The target is a RusA family crossover junction endodeoxyribonuclease from Neisseriaceae, possibly a single domain of the protein. The binding site combines a helix, strand residues including some near the N terminus, and neighbouring loops. The binder is a nanobody, numbered sequentially along its chain rather than by an antibody scheme. All structures and binding changes here are computed predictions, unconfirmed by measurement.

Target sequence: MILLPYPISTNRYWRTFRGMTVVSKEAKAYKEQVAQIAQLSGCIKHNGDVSIDITLYPKRNKDGSPNAKVMDLDNCLKVVLDALQGVAYDNDKQIKRINARYGQEPKDGGAVFVVIEAFQAV

Starting nanobody: QVQLVETGGGLVQTGGSLRLSCKASGRGLKFFSFGWFRQAPGKERDFVAKISWDGDYTTYADSVKGRFTISRDNASNMVYLLMNNLKPEDTAVYYCAAVLYYAGYAGDASDYNYWGQGTQVTVSS

The predicted pose of the binder on its target:
């Protein structure tokens, strides 16, 4: 179980330069934060197939209410799953199940809660 | 893996000021959120203040809002509690606490995994 920083937008994670898609400086910083937090949390890299649950929590407003502007879940998945490659698994083909939802409780600065488990087909 | 040591407690008169310090040691301290709690004799630990791992969010107990300020310095791994306009009811043992990444908004002591030994603050009338 890992609590991660609120993702940067996909437009800031990947940038276009001369017709090529490149990883931005902001993306490299986010990936490094994710790797360090995962290691401190005791996250192990999975060699087999995985099931991933992701909960995206909104940012907390000054009055304690959830910020109405929250990232789309699909954009959240793109950034978070890329950042976990090399940390929780080597290859996104290992991911056999994804559950994603919004959390209702606002977090300071927002957050993403990630649960990664071995996948067992039913 | 995280150790916390509080200093700066002491005896101060009502209306006085005091700054508590918490020295943190361990790995990855820049990703830790910190809090201050206090415990008067015969009472449970009460939330005082917290500061987020990135320093951008602070939360205070209602009884200390406007009088106390939490801050952090990641270069020195120090967390501070500046206490102004102290009252006799502020008398307690003050504890520094830490948790990796996020502690809840409500200031629940069960959110924190690492605790210091405490420093006594006594406010005389």
């Amino acid at each position: 179980m890992i609590l991660l920083p609120y993702p940067i937008s996909t437009n800031r994670y990947w940038r276009t330069f001369r017709g090529m898609t490149v990883v931005s400086k902001e993306a490299k910083a986010y990936k490094e934060q994710v790797a360090q937090i995962a290691q401190l949390s005791g996250c192990i890299k999975h060699n087999g197939d995985v099931s991933i649950d992701i909960t995206l929590y909104p940012k907390r407003n000054k009055d304690g209410s959830p910020n109405a502007k929250v990232m789309d879940l699909d954009n959240c998945l793109k950034v978070v799953l890329d950042a976990l490659q090399g940390v929780a698994y080597d290859n996104d083909k290992q991911i056999k199940r994804i559950n994603a939802r919004y959390g209702q409780e606002p977090k300071d600065g927002g957050a993403v809660f990630v649960v990664i488990e071995a996948f067992q087909a039913v | 893996q995280v150790q916390l040591v509080e200093t700066g407690g002491g005896l101060v008169q009502t209306g006085g000021s005091l700054r508590l310090s918490c020295k943190a040691s361990g790995r990855g301290l820049k990703f830790f959120s910190f809090g201050w709690f206090r415990q008067a004799p015969g009472k449970e630990r009460d939330f005082v203040a917290k500061i987020s791992w990135d320093g951008d969010y602070t939360t205070y107990a209602d009884s200390v809002k406007g009088r106390f300020t939490i801050s952090r310095d990641n270069a020195s791994n120090m967390v501070y509690l500046l206490m102004n306009n102290l009252k006799p009811e502020d008398t307690a043992v003050y504890y520094c606490a830490a948790v990796l990444y996020y502690a809840g908004y409500a200031g629940d002591a069960s959110d924190y995994n690492y605790w210091g030994q405490g420093t006594q603050v006594t406010v005389s009338s």

Every swap is made in the binder, on the best design so far, called the working design.

## Design 1: positions 30 and 105

The swaps are K to I at position 30 (CDR1), which grazes target Q36, and Y to D at position 105 (CDR3), which rests on target R60. As a result, much predicted affinity is lost. No reliable binding mode emerges, and neither swap can be blamed individually.

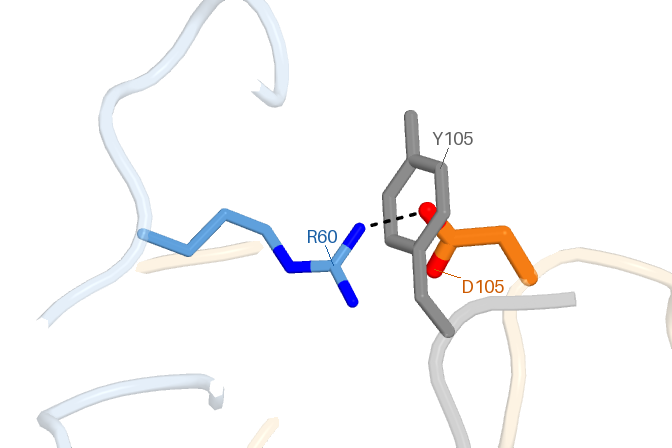
Y to D at position 105 beside target R60, with the old side chain gray, the new one orange and target residues blue. The close-ups each come from a single predicted structure, whose polar contacts are dashed; only those that persist from model to model count as bonds in the text.

## Design 2: position 57

Y to P at position 57 (CDR2) replaces a ring that lies against target D108 and G109 and hydrogen-bonds to the G109 backbone. The variant is predicted to be strongly affinity-reducing. Its placement is uncertain, plausibly because proline offers neither tyrosine's broad face nor its hydroxyl.

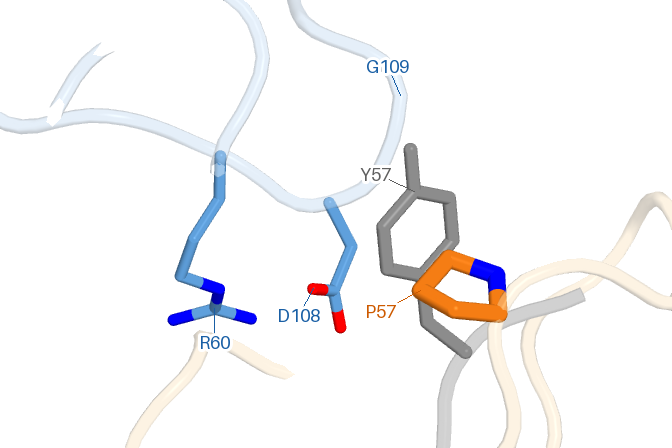
Y to P at position 57, with target R60, D108 and G109.

## Design 3: positions 27 and 28

R to G at position 27 accompanies G to Y at position 28, both in CDR1. The arginine leans on target L40, which the glycine only brushes. Once these are introduced, the modelled interaction weakens sharply. No convincing complex forms; lost packing or crowding by the new ring could each be responsible.

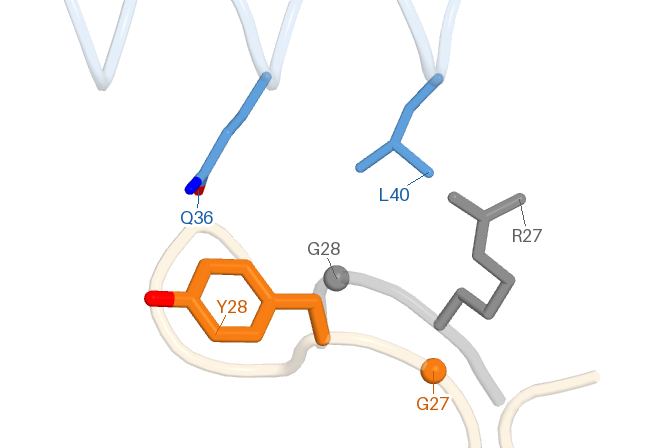
R to G at position 27 and G to Y at position 28, with target Q36 and L40.

## Design 4: position 31

F to Y at position 31 (CDR1) alters a ring lying across target helix residues Q33, Q36, I37 and L40. Predicted affinity is gained, and this becomes the working design. Tyrosine touches the same residues, so the contacts do not explain the gain, although a hydroxyl may suit a surface that mixes glutamines with hydrophobic side chains.

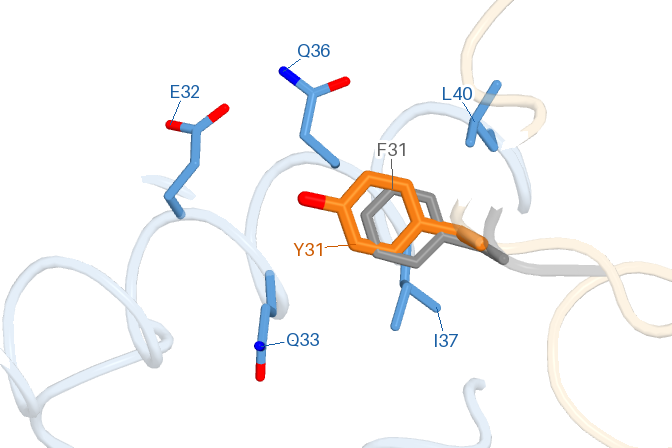
F to Y at position 31, with target E32, Q33, Q36, I37 and L40.

## Design 5: position 102

Y to S at position 102 (CDR3) replaces a ring seated against target L3, K107 and D108. The swap is computed to reduce affinity and is dropped. Serine scarcely reaches those residues, suggesting that bulk matters here. Binder Y31 and T59 gain hydrogen bonds to target Q36 and R60, respectively, but Y31 leaves target L40 and binder Y101 leaves target I37.

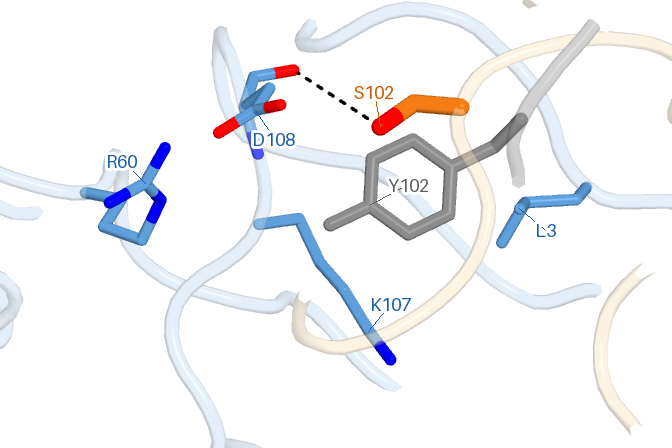
Y to S at position 102, with target L3, R60, K107 and D108.

## Design 6: position 105

Y to R at position 105 exchanges the ring resting on target R60. With arginine in place, the predicted interaction weakens. The new side chain gives up that contact and only skims target E105, perhaps because its positive charge is unwelcome beside R60.

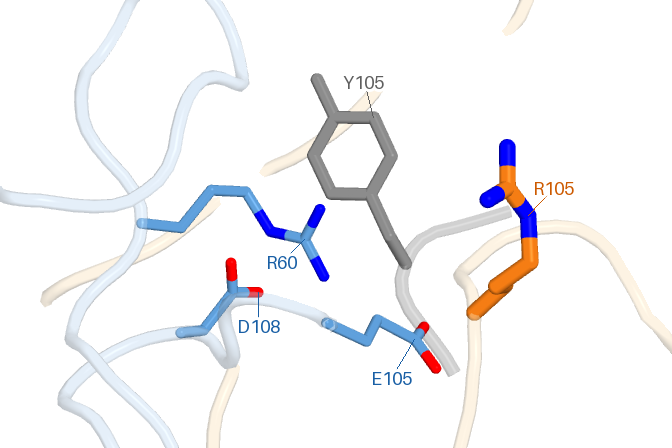
Y to R at binder position 105, with target R60, E105 and D108.

## Design 7: positions 105 and 109

Y to P at position 105, the contact with target R60, is paired with A to E at position 109, a CDR3 residue with no stable target contact. Together they raise predicted affinity, and both enter the working design. Proline still rests on R60, while the glutamate makes no lasting contact. Proline may stiffen the loop, but the gain cannot be assigned to either swap.

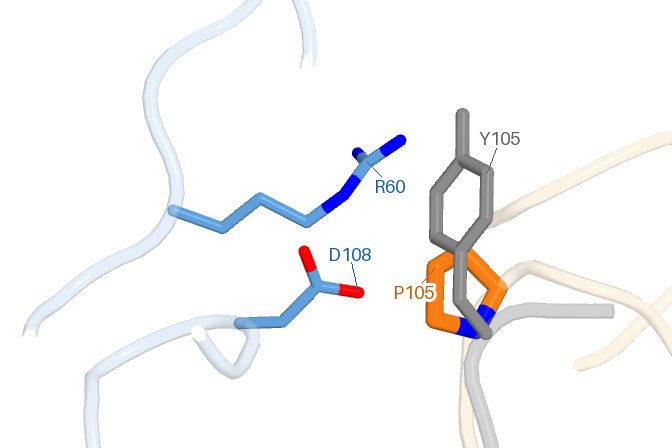
Y to P at position 105, with target R60 and D108.

## Design 8: position 31

Y to D at position 31 replaces the ring covering target Q33, Q36, I37 and L40. The variant is expected to reduce affinity severely. It has no dependable docking arrangement, probably because a short, charged side chain covers I37 and L40 poorly.

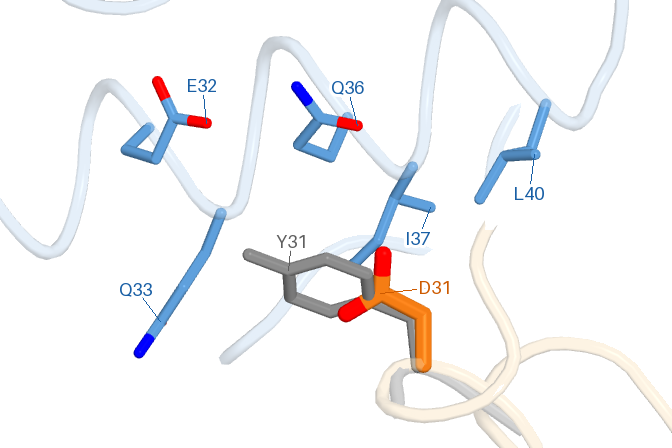
Y to D at position 31, laid onto the earlier design's pose, with target E32, Q33, Q36, I37 and L40.

## Design 9: position 102

Y to W at position 102 replaces a tyrosine that contacts target L3, K107 and D108 and, in the working design, hydrogen-bonds to the D108 backbone. The modelled interaction persists essentially unaltered, and tyrosine stays. Tryptophan lies against target E105, K107 and D108, without the L3 contact or the hydrogen bond.

Binder Y57 moves its backbone hydrogen bond from target G109 to D108. Binder Y31 trades target L40 for a hydrogen bond to Q36, and binder Y101 bonds to the backbone of target L4. These gains and losses appear to cancel.

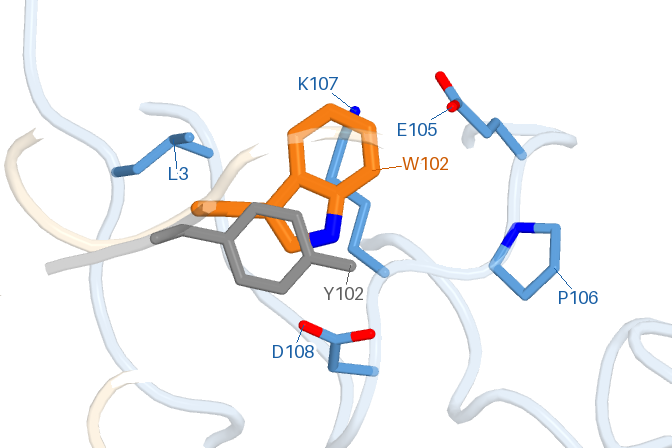
Y to W at position 102, with target L3, E105, P106, K107 and D108.

## Design 10: position 102

Y to K at position 102 replaces the same ring against target L3, K107 and D108. As a result, predicted affinity falls steeply. Lysine only grazes L3, although binder A103 now meets target K107 and binder Y101 bonds to the backbone of target G110. A flexible cation is probably a poor substitute for a ring next to K107.

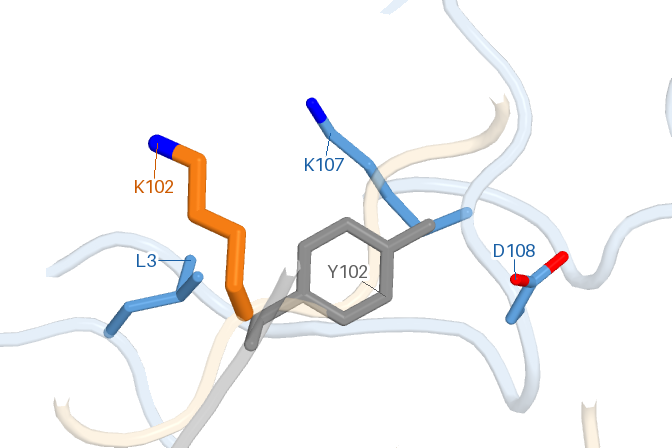
Y to K at position 102, with target L3, K107 and D108.

## Design 11: position 50

K to H at position 50 (CDR2) changes the residue that forms a salt bridge with target D108. The variant is predicted to be heavily affinity-reducing. Histidine, shorter and mostly neutral, makes no stable contact. Binder A103 gains a backbone hydrogen bond with D108, but binder Y102 loses its own, along with its packing on target L3 and K107. The salt bridge may therefore help align neighbouring contacts.

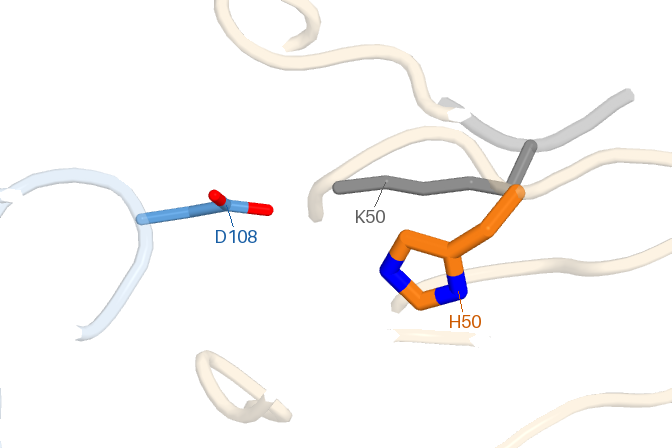
K to H at position 50, with target D108.

## Design 12: positions 31 and 102

Y to E at position 31 and Y to E at position 102 replace the rings on the target helix and on target L3, K107 and D108. Once both are introduced, the computed interaction weakens greatly. No credible complex is found. Charge probably substitutes poorly for aromatic packing, though the two effects cannot be separated.

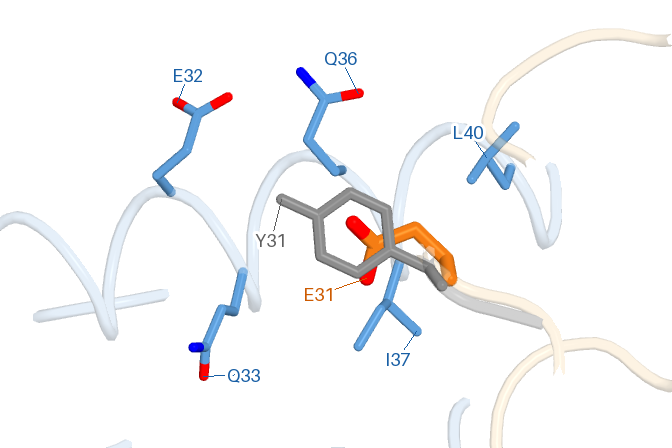
Y to E at position 31, laid onto the earlier design's pose, with target E32, Q33, Q36, I37 and L40.

## Design 13: position 102

Y to F at position 102 removes the hydroxyl from the residue that contacts target L3 and K107 and bonds to the D108 backbone. Much predicted affinity is lost. Phenylalanine holds no steady contact, binder A103 meets K107 and the D108 backbone instead, and binder Y31 leaves target L40. Since tryptophan is tolerated, the site may want a ring bearing a polar group. The contacts do not explain why serine costs less.

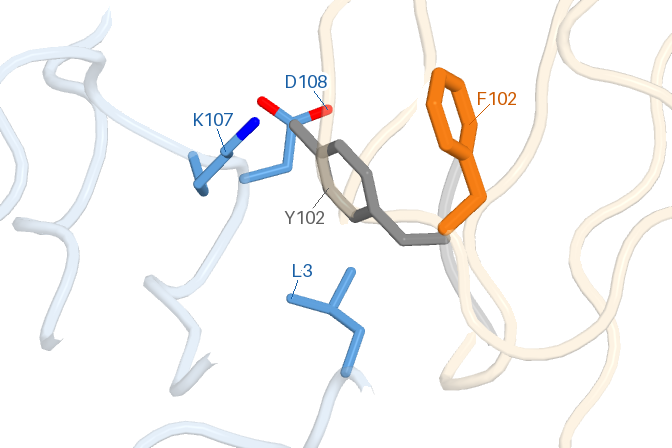
Y to F at position 102, with target L3, K107 and D108.

## Design 14: position 101

Y to F at position 101 (CDR3) removes the hydroxyl from a ring lying on target L3, L4, P5 and I37. The variant is predicted to enhance affinity and becomes the working design. Phenylalanine keeps these contacts, and binder L100 now also reaches target I37. This hydrophobic patch probably prefers a fully nonpolar ring.

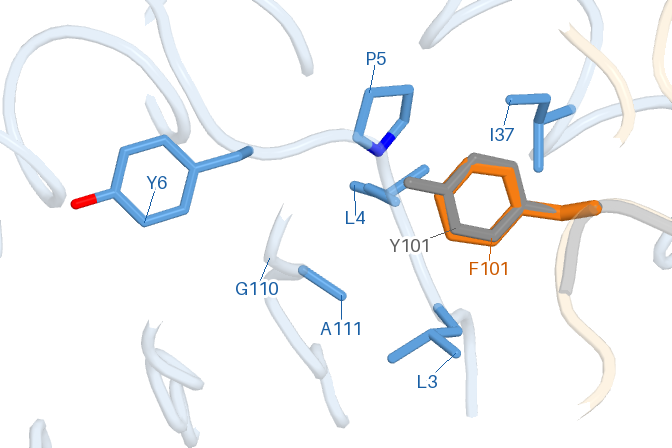
Y to F at position 101, with target L3, L4, P5, Y6, I37, G110 and A111.

## Design 15: position 57

Y to K at position 57 replaces the ring that covers target D108 and G109 and bonds to the G109 backbone. With lysine present, the modelled interaction weakens drastically. No trustworthy pose remains. As with proline, losing the ring and hydroxyl is the likely cause, and a positive charge near D108 does not appear to compensate.

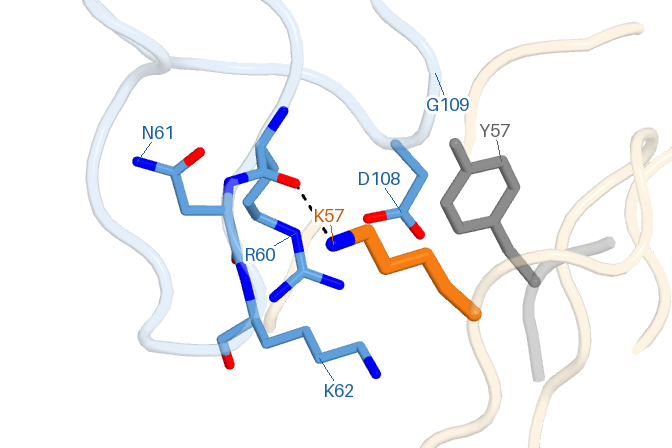
Y to K at position 57, with target R60, N61, K62, D108 and G109.

## Design 16: position 102

Y to R at position 102 again replaces the tyrosine against target L3, K107 and D108. The result is a large loss of predicted affinity. Arginine finds no stable partner and, like lysine, may be disfavored beside K107.

The binder shifts, separating its L100 from target I37 and its P105 from target R60, and breaking the bond from its Y57 to target G109. New contacts, from binder T59 to R60 and from binder A103 to K107 and D108, do not make up the difference.

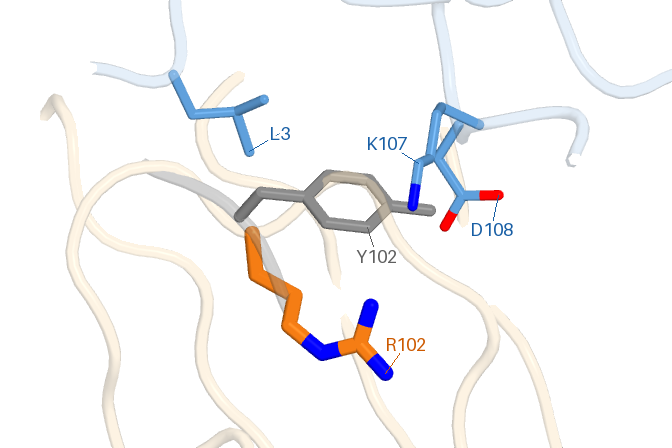
Y to R at position 102, with target L3, K107 and D108.

## Final design and target preferences

The best overall is design 14, with a confidently modelled interface and far better predicted binding than the start. It carries F to Y at position 31, Y to F at position 101, Y to P at position 105 and A to E at position 109.

Final sequence: QVQLVETGGGLVQTGGSLRLSCKASGRGLKYFSFGWFRQAPGKERDFVAKISWDGDYTTYADSVKGRFTISRDNASNMVYLLMNNLKPEDTAVYYCAAVLFYAGPAGDESDYNYWGQGTQVTVSS

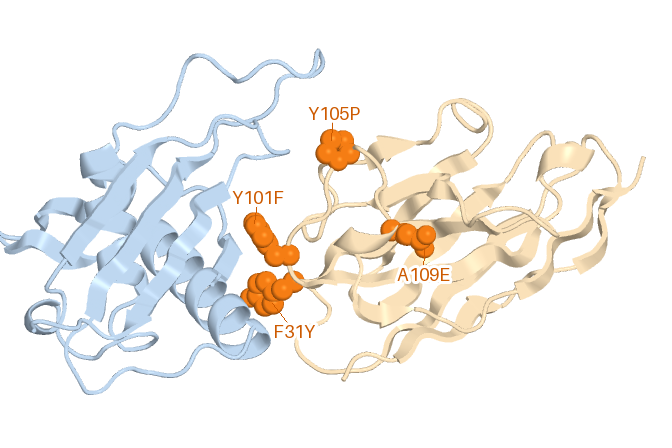
The final complex, with the target pale blue, the binder pale orange and side chains that differ from the start as orange spheres.

The predictions favor an aromatic residue at binder position 31, preferably tyrosine, on the target helix. They favor phenylalanine at 101 on the hydrophobic patch of target L3, L4, P5 and I37, with binder L100 alongside on I37, L40 and S41.

Around target D108, they favor lysine at binder position 50 for the salt bridge, and tyrosines at 57 and 102 for packing and backbone hydrogen bonds, with tryptophan an even exchange at 102. Proline at 105, against target R60, is favored in combination with glutamate at 109.

They disfavor aspartate at 31, histidine at 50, proline or lysine at 57, arginine at 105, and serine, phenylalanine or a positive charge at 102.